Nanobody swaps against a Mor transcription activator domain

The target was a bacterial Mor transcription activator domain-containing protein, which may be one domain of a longer chain: MISEDLERTIRTALSSAGIAQAEHVAASIMRAIRAEFEGESIYIDRQCSARVAERNRIIARAIADNASIDRLASRFGVTARLIRMIRAQYRQGRITP
The starting binder was a nanobody (VHH), with both chains numbered sequentially as shown: QVQLQESGGGLVQAGGSLRLSCAKSGRTFGLALMGWFRQAPGKEREFVAAIVLSSGSTNYADSVKGRFTILRDKGMNTAYLQMNSLEPEDTAVYYCAALVVDLRRVEATVFWGQGTQVTVSS

In silico complex, binder last:
């Protein structure tokens, strides 16, 4: 899940910085991010997930057509690591174009 | 791209108070949290306090609970650390930190200030 991936990334950054209780703080930040967007007309988990899911389906289709990881990262403004993660999900059948 | 500038440090008597400020400059998109760390000579850097800028949710090290309060301004570009009932053991260089989150890239990065000295005399 994208929100789980973001929470893990935040936790890792906090832990690397030496912030105590990084797991608790990361969860608190995620609650605040979700609440901020859910209190407006944009429901962040649903809208973020829908936009990300559509983006990831487009990326998976391009991967199926042998598109370059570096080109996809540049085209979509994302990291090559994210593209490789999507490729893994595609190969595992967890995402279909 | 985020630059942090601390101010408000100095020399204070035990039992006294100081307020530290941390002003953020540069690009502000994705700023999620500001916090404070401290490092005494010969010791490792220690977490002090953090505030989630959007919600105001706070987290403190046990050693400062009840004595220190982290605050933010209305514009969410400045964090403050109100330090009360200061003890000689609070003597350290205090560093501001900021967490910037990029939702599109699913990335998080911590930026650090230069530090400000707090010295608590007995």
């Amino acid at each position: 899940m994208i929100s789980e991936d973001l929470e893990r990334t935040i936790r890792t950054a906090l832990s690397s910085a030496g912030i105590a209780q990084a797991e608790h703080v990361a969860a608190s930040i995620m609650r605040a991010i979700r609440a901020e967007f859910e209190g407006e007309s944009i429901y962040i988990d649903r809208q973020c997930s829908a936009r990300v899911a559509e983006r990831n389906r487009i990326i998976a289709r391009a991967i199926a057509d042998n598109a370059s990881i570096d080109r996809l990262a540049s085209r979509f403004g994302v990291t090559a690591r994210l593209i490789r993660m999507i490729r893994a999900q595609y190969r595992q059948g967890r995402i279909t174009p | 791209q985020v630059q942090l500038q601390e101010s408000g440090g100095g020399l204070v008597q035990a039992g006294g108070s100081l307020r530290l400020s941390c002003a953020k400059s540069g690009r502000t998109f994705g700023l999620a949290l500001m916090g404070w760390f401290r490092q005494a000579p010969g010791k490792e850097r220690e977490f002090v306090a953090a505030i989630v800028l959007s919600s105001g949710s706070t987290n403190y090290a046990d050693s400062v609970k009840g004595r220190f309060t982290i605050l933010r301004d209305k514009g969410m570009n400045t964090a403050y650390l109100q330090m009360n009932s200061l003890e000689p053991e609070d003597t350290a260089v205090y560093y501001c930190a900021a967490l910037v989150v990029d939702l599109r890239r699913v990335e998080a990065t911590v930026f650090w200030g230069q530090g400000t000295q707090v010295t608590v005399s007995s």
Every structure and every binding outcome in these notes was computed, not measured at the bench.

Round 1 combined R105Y and V110I, both in CDR3. The predicted consequence for complex formation with the target was a loss, so the starting design stayed the best design so far. Arg105 had made no steady contact with the target, while Val110 had packed against target Ala13 and Ala17. With both swaps in place the model no longer placed the binder reliably, so its contacts could not be read. Nothing here shows which swap did the harm, and the old contacts alone don't explain it.

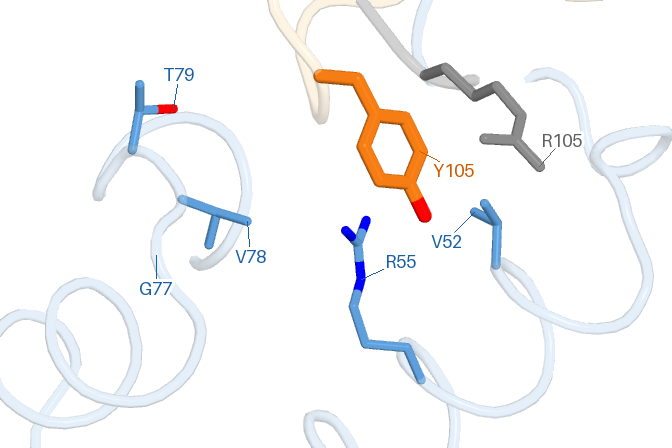
R105Y in close-up, with the old side chain gray, the new one orange and target residues Val52, Arg55, Gly77, Val78 and Thr79 blue. The close-ups each come from a single predicted structure, whose polar contacts are dashed; only those that persist from model to model count as bonds in the text.

Round 2 brought in V52Y in CDR2 and L99W in CDR3. The double variant was predicted to lose affinity for the target, and it was set aside. Val52 had packed on target Ile29, a helix residue, and Leu99 had lightly touched Ile10, Ala13, Leu14 and Ile29. No dependable pose came out for the variant. One possible reason is that tyrosine, much larger than valine and carrying a polar hydroxyl, suited the spot beside Ile29 poorly. The tryptophan could equally have been at fault.

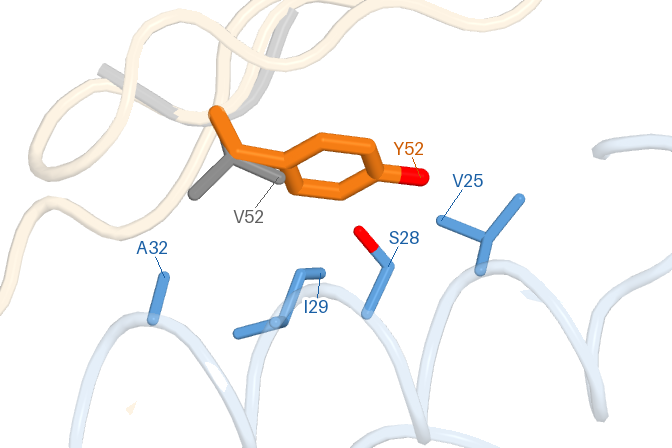
V52Y in close-up, the variant laid onto the earlier design's pose, with target residues Val25, Ser28, Ile29 and Ala32.

Round 3 tested R105I with V106F, neighbors in CDR3. Introduced into the binder, the pair gave a predicted affinity that was about conserved, and the best design so far was kept unchanged. Ile105, like Arg105 before it, found no steady partner on the target. Val106 had packed on target Asp5 and Leu6; Phe106 kept Leu6 and reached Cys48 instead of Asp5. Elsewhere, binder Leu103 lost its packing on Leu6. The new hydrophobic contact and the lost one may roughly have cancelled.

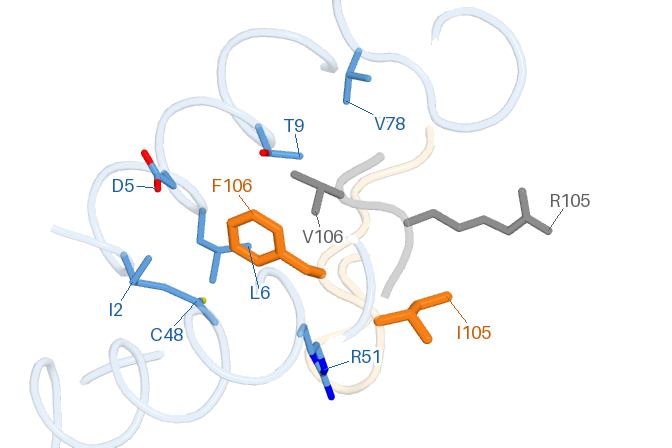
V106F and R105I in close-up, with target residues including Asp5, Leu6 and Cys48.

Round 4 joined L103F and A108S, again in CDR3. With both in place, binding to the target was predicted to be about the same as for the best design so far, which therefore stayed. Phe103 packed on target Leu6 and Phe37, just as Leu103 had, one greasy side chain standing in for another. Ser108 kept Ala108's packing on Thr9 and Ile10 and added hydrogen bonds to Thr9 and to the backbone of Ile10. Those bonds brought no predicted gain, perhaps because a serine must give up water to make them.

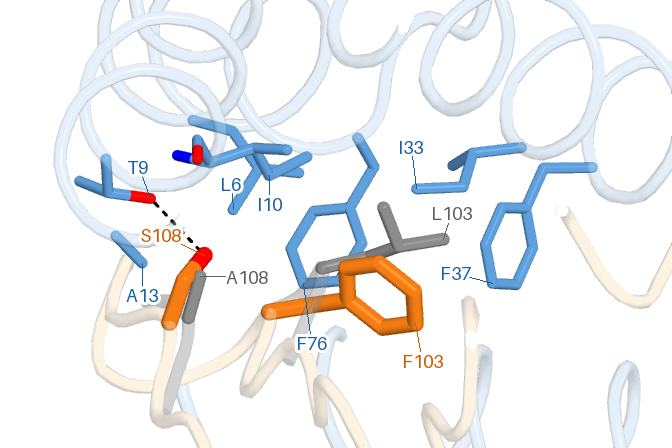
L103F and A108S in close-up, the old binder laid onto the new pose, with target residues including Leu6, Thr9, Ile10 and Phe37.

Round 5 put V101F together with E107Y, two more CDR3 positions. The predicted consequence for complex formation was a loss, and neither swap was carried forward. Val101 had packed on target Leu6 and Ile10, while Glu107 had only brushed Thr9. The variant's placement on the target was too uncertain to read new contacts from. Phenylalanine may have been too bulky for the space valine filled between Leu6 and Ile10, but the tyrosine at 107 arrived with it, and the two effects can't be separated.

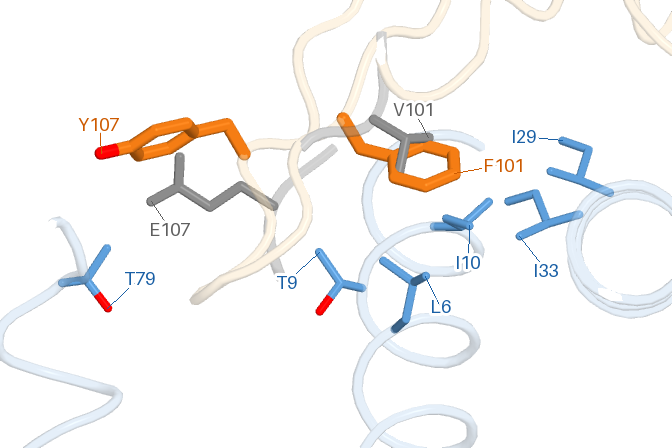
V101F and E107Y in close-up, the variant laid onto the earlier design's pose, with target residues including Leu6, Thr9 and Ile10.

Round 6 made two swaps in CDR1, F29E and A32Y. The variant was predicted to gain affinity for the target by a large margin, and it became the best design so far. Ala32 had scarcely met target Ile29. Tyr32 packed on Ile29 and Ile33 and formed a hydrogen bond to Glu36, all on the target's helices. Position 29 made no steady contact before or after. The binder also shifted on the target, and Val101 lost its packing on Leu6. Tyrosine's mix of aromatic surface and polar hydroxyl plausibly suited this patch, although the contribution of F29E was never isolated.

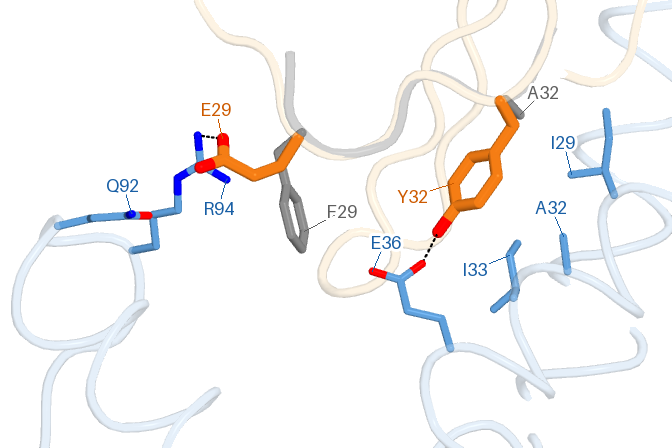
A32Y and F29E in close-up, the old binder laid onto the new pose, with target residues including Ile29, Ile33 and Glu36.

Round 7 changed the new tyrosine and a CDR2 serine: Y32H and S54D. Introduced together, they gave a predicted affinity that was severely compromised, and the best design so far held. Tyr32 had been packing on target Ile29 and Ile33 and hydrogen bonding to Glu36; Ser54 had merely grazed Ala32. No trustworthy pose was found for the variant. Histidine is smaller and more polar than tyrosine, so it may have covered the two isoleucines less well. Whether the added negative charge at 54 also hurt is unknown.

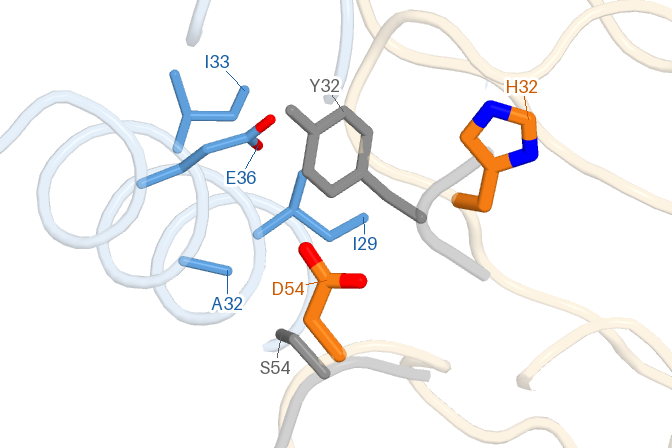
Y32H and S54D in close-up, the variant laid onto the earlier design's pose, with target residues Ile29, Ala32, Ile33 and Glu36.

Round 8 paired Y32T with L33R, side by side in CDR1. With these in place, binding to the target was predicted to be far weaker than for the best design so far, which was retained. Tyr32 had its contacts with target Ile29, Ile33 and Glu36, and Leu33 packed on Ile29. The modelled complex was not reliable enough to show what replaced them. A likely problem is arginine's charge, set where leucine had met a hydrophobic isoleucine, though threonine's small size at 32 could have contributed.

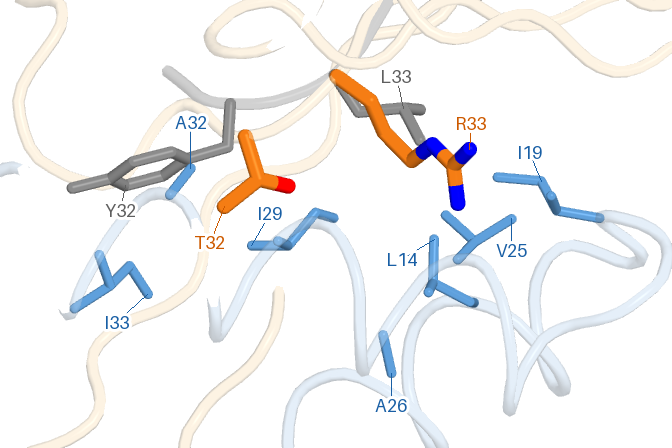
L33R and Y32T in close-up, the variant laid onto the earlier design's pose, with target residues including Val25, Ile29 and Ile33.

Round 9 combined Y32V in CDR1 with S55N in CDR2. The predicted consequence for complex formation was a loss, and the tyrosine stayed. This time the contacts could be read. Val32 still packed on target Ile29 and Ile33, but the hydrogen bond to Glu36 was gone. Asn55 made only light contact with Ser28 and Ala32. Val101 regained its packing on Leu6, while Asn59 lost a hydrogen bond to the backbone of Ala20 and Leu103 lost Ile33. Valine has no group to replace tyrosine's hydroxyl, which may account for part of the drop.

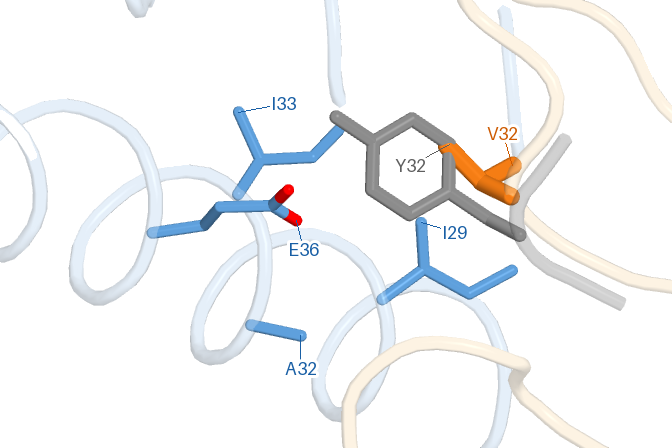
Y32V in close-up, with target residues Ile29, Ala32, Ile33 and Glu36.

Round 10 set L33E in CDR1 beside V52A in CDR2. The variant was predicted to lose a great deal of affinity for the target, so the best design so far was unchanged. Leu33 and Val52 had both packed on target Ile29, and the variant had no dependable pose to show what became of either contact. Glutamate puts a negative charge where a greasy side chain had been, a poor match for isoleucine. Alanine also offers less surface than valine, so both swaps may have weakened the same spot.

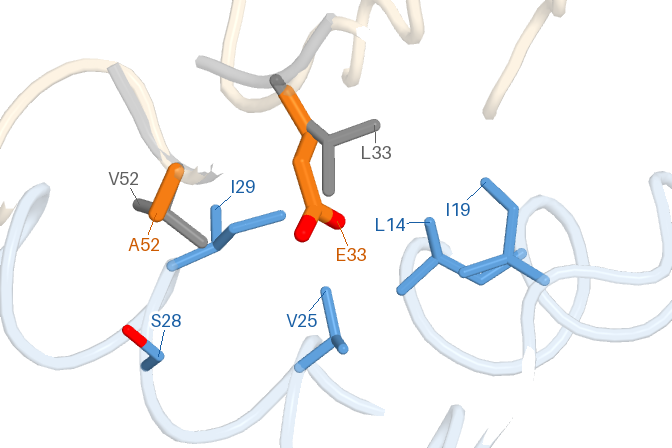
L33E and V52A in close-up, the variant laid onto the earlier design's pose, with target residues including Val25, Ser28 and Ile29.

Round 11 brought L33W and L99M together. Introduced into the binder, they gave a predicted affinity that was strongly compromised, and both were dropped. Locally the contacts looked adequate: Trp33 packed on target Val25 and Ile29, and Met99 on Ile10 and Leu14. But the binder shifted, and two framework residues paid for it. Phe37 lost Ala17 and Gly18, and Phe47 lost Ile19. Tryptophan's bulk may have forced that shift, though the methionine can't be ruled out.

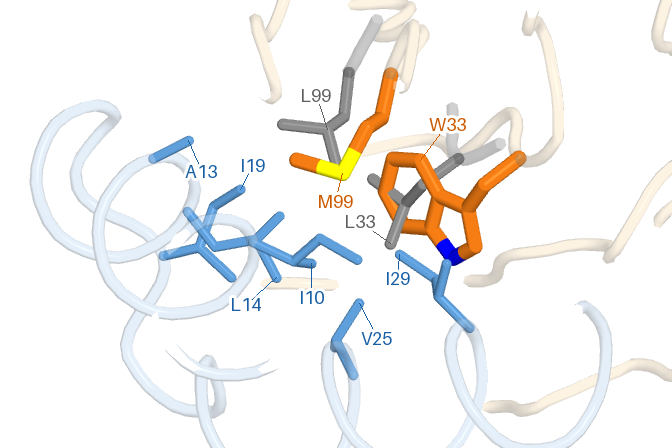
L99M and L33W in close-up, with target residues including Ile10, Leu14, Val25 and Ile29.

Round 12 tried S55R in CDR2 with L103T in CDR3. With both in place, binding was predicted to be about the same as for the best design so far, which was kept. Arg55 packed on target Arg31 and Ala32, but sat close to Arg31 with the same positive charge. Thr103 held on to Leu6 and Ile33 and lost Phe37. Binder Ser57 gained a hydrogen bond to Ser28. The extra contacts may have been offset by the repulsion between the two arginines.

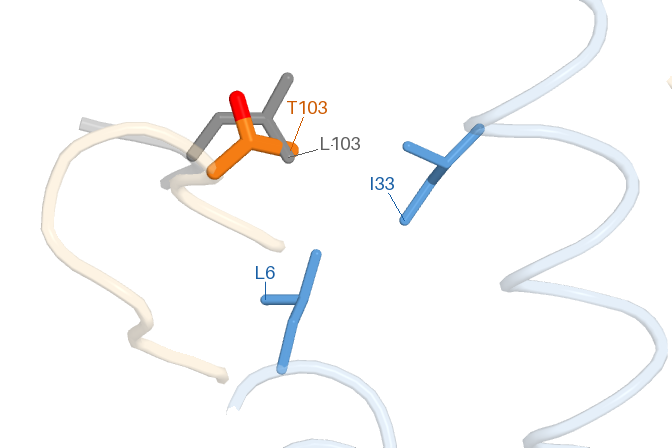
L103T in close-up, the old binder laid onto the new pose, with target residues Leu6 and Ile33.

Round 13 took the same two positions with different side chains, S55D and L103V. The predicted consequence for complex formation was a gain, and the pair was carried forward into a new best design so far. Asp55 hydrogen bonded to target Ser28, which Ser55 had only lightly touched. Val103 kept all of leucine's partners: Leu6, Ile33 and Phe37. The pose moved as well. The new polar contact is a plausible source of the gain, but the valine came with it and neither was tested alone.

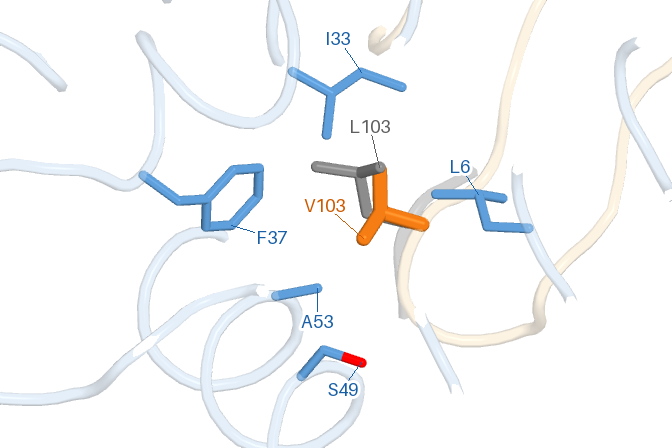
L103V in close-up, the old binder laid onto the new pose, with target residues including Leu6, Ile33 and Phe37.

Round 14 introduced D55E and L99Q. The variant was predicted to lose affinity for the target, and the best design so far stood. On contacts alone this was unexpected. Glu55 formed a salt bridge with target Arg31 and packed on Ser28 and Arg31, in place of aspartate's hydrogen bond to Ser28. Gln99 still packed on Leu14 and hydrogen bonded to the backbone of Ile10. Ser57 and Asn59 gained contacts too. Glutamine's polarity among hydrophobic residues may have been costly, but the contacts don't settle the matter.

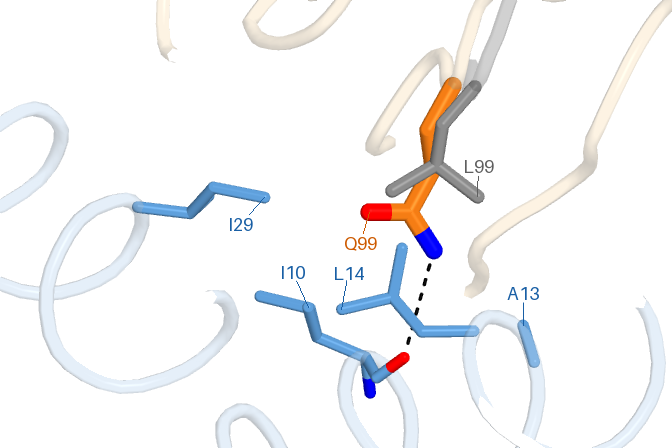
L99Q in close-up, with target residues Ile10, Ala13, Leu14 and Ile29.

Round 15 enlarged two CDR3 side chains, L99F and V110F. Introduced together, they gave a predicted affinity that was improved, and this became the best design so far. Leu99 had packed on target Leu14 alone; Phe99 packed on Ile10, Ala13, Leu14 and Ile29. Phe110 kept Ala17 and added Leu14 and Ile19. As the pose shifted, Lys24 gained a hydrogen bond to the backbone of Gly93 and Glu29 packed on Ala53, while Asn59 lost its bond to the backbone of Ala20. Broader aromatic coverage of this greasy surface probably helped, with the credit shared between the two swaps.

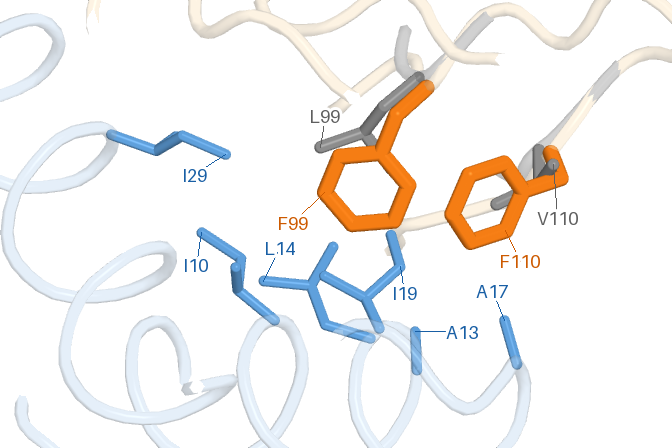
L99F and V110F in close-up, the old binder laid onto the new pose, with target residues including Ile10, Leu14, Ala17 and Ile19.

Round 16 changed Y32K and D55R, adding positive charge in CDR1 and CDR2. With them in place, binding was predicted to be far weaker than for the best design so far, and neither was kept. Tyr32 had packed on target Ile29, Ala32, Ile33, Glu36 and Arg94 and hydrogen bonded to Glu36. Lys32 made a salt bridge with Glu36 but packed only on Phe37. Arg55 packed on Glu36 and hydrogen bonded to the backbone of Ala35. The pose shifted, and the contacts of Lys24 and Glu29 disappeared. The salt bridge evidently didn't make up, in the model, for the lost hydrophobic packing.

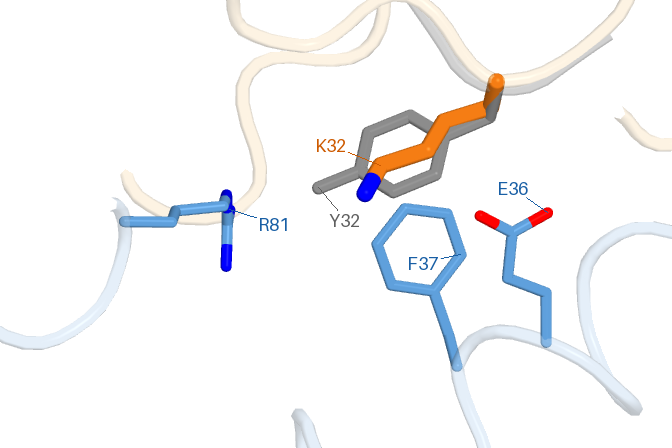
Y32K in close-up, the old binder laid onto the new pose, with target residues Glu36, Phe37 and Arg81.

The best design overall was the one from round 15, carrying F29E, A32Y, S55D, L99F, L103V and V110F, and predicted to bind far better than the start: QVQLQESGGGLVQAGGSLRLSCAKSGRTEGLYLMGWFRQAPGKEREFVAAIVLSDGSTNYADSVKGRFTILRDKGMNTAYLQMNSLEPEDTAVYYCAAFVVDVRRVEATFFWGQGTQVTVSS

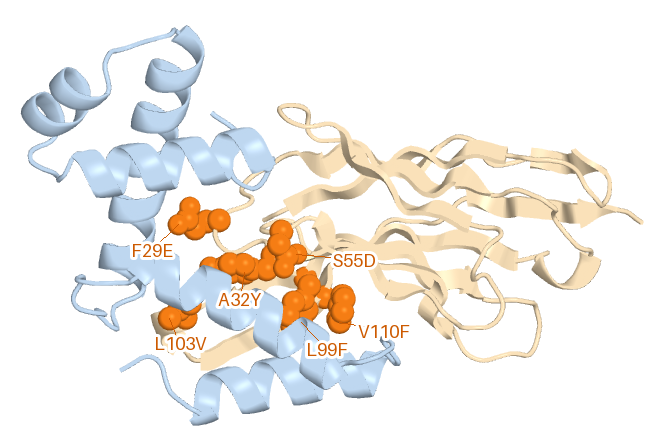
The whole final complex, with the target pale blue, the binder pale orange and the side chains that differ from the start shown as orange spheres.

Taken together, the predictions favor a binder that lays hydrophobic side chains over the target's helices and adds a few well-placed polar contacts. At position 32 they favor tyrosine, which covers Ile29 and Ile33 and hydrogen bonds to Glu36. Histidine, threonine, valine and lysine all appeared in losing rounds there, each alongside another swap. Position 33 is best left as leucine, against Ile19 and Ile29: arginine, glutamate and tryptophan each came with a large predicted loss. Valine at 52 also looks worth keeping, since tyrosine and alanine both fell in losing pairs.

In CDR3, phenylalanine at 99 and 110 is favored as a pair, over Ile10, Leu14, Ala17 and Ile19. Position 103 is more forgiving, but valine was part of a gain and still meets Leu6, Ile33 and Phe37. At 55, aspartate came with a gain, though its contact was only light in the final model; glutamate and arginine brought none in their pairs. The value of glutamate at 29 remains open. The main things to avoid are charge at position 33, loss of the aromatic ring at 32, and shifts that pull framework Phe37 and Phe47 away from the Ala17 to Ala20 stretch.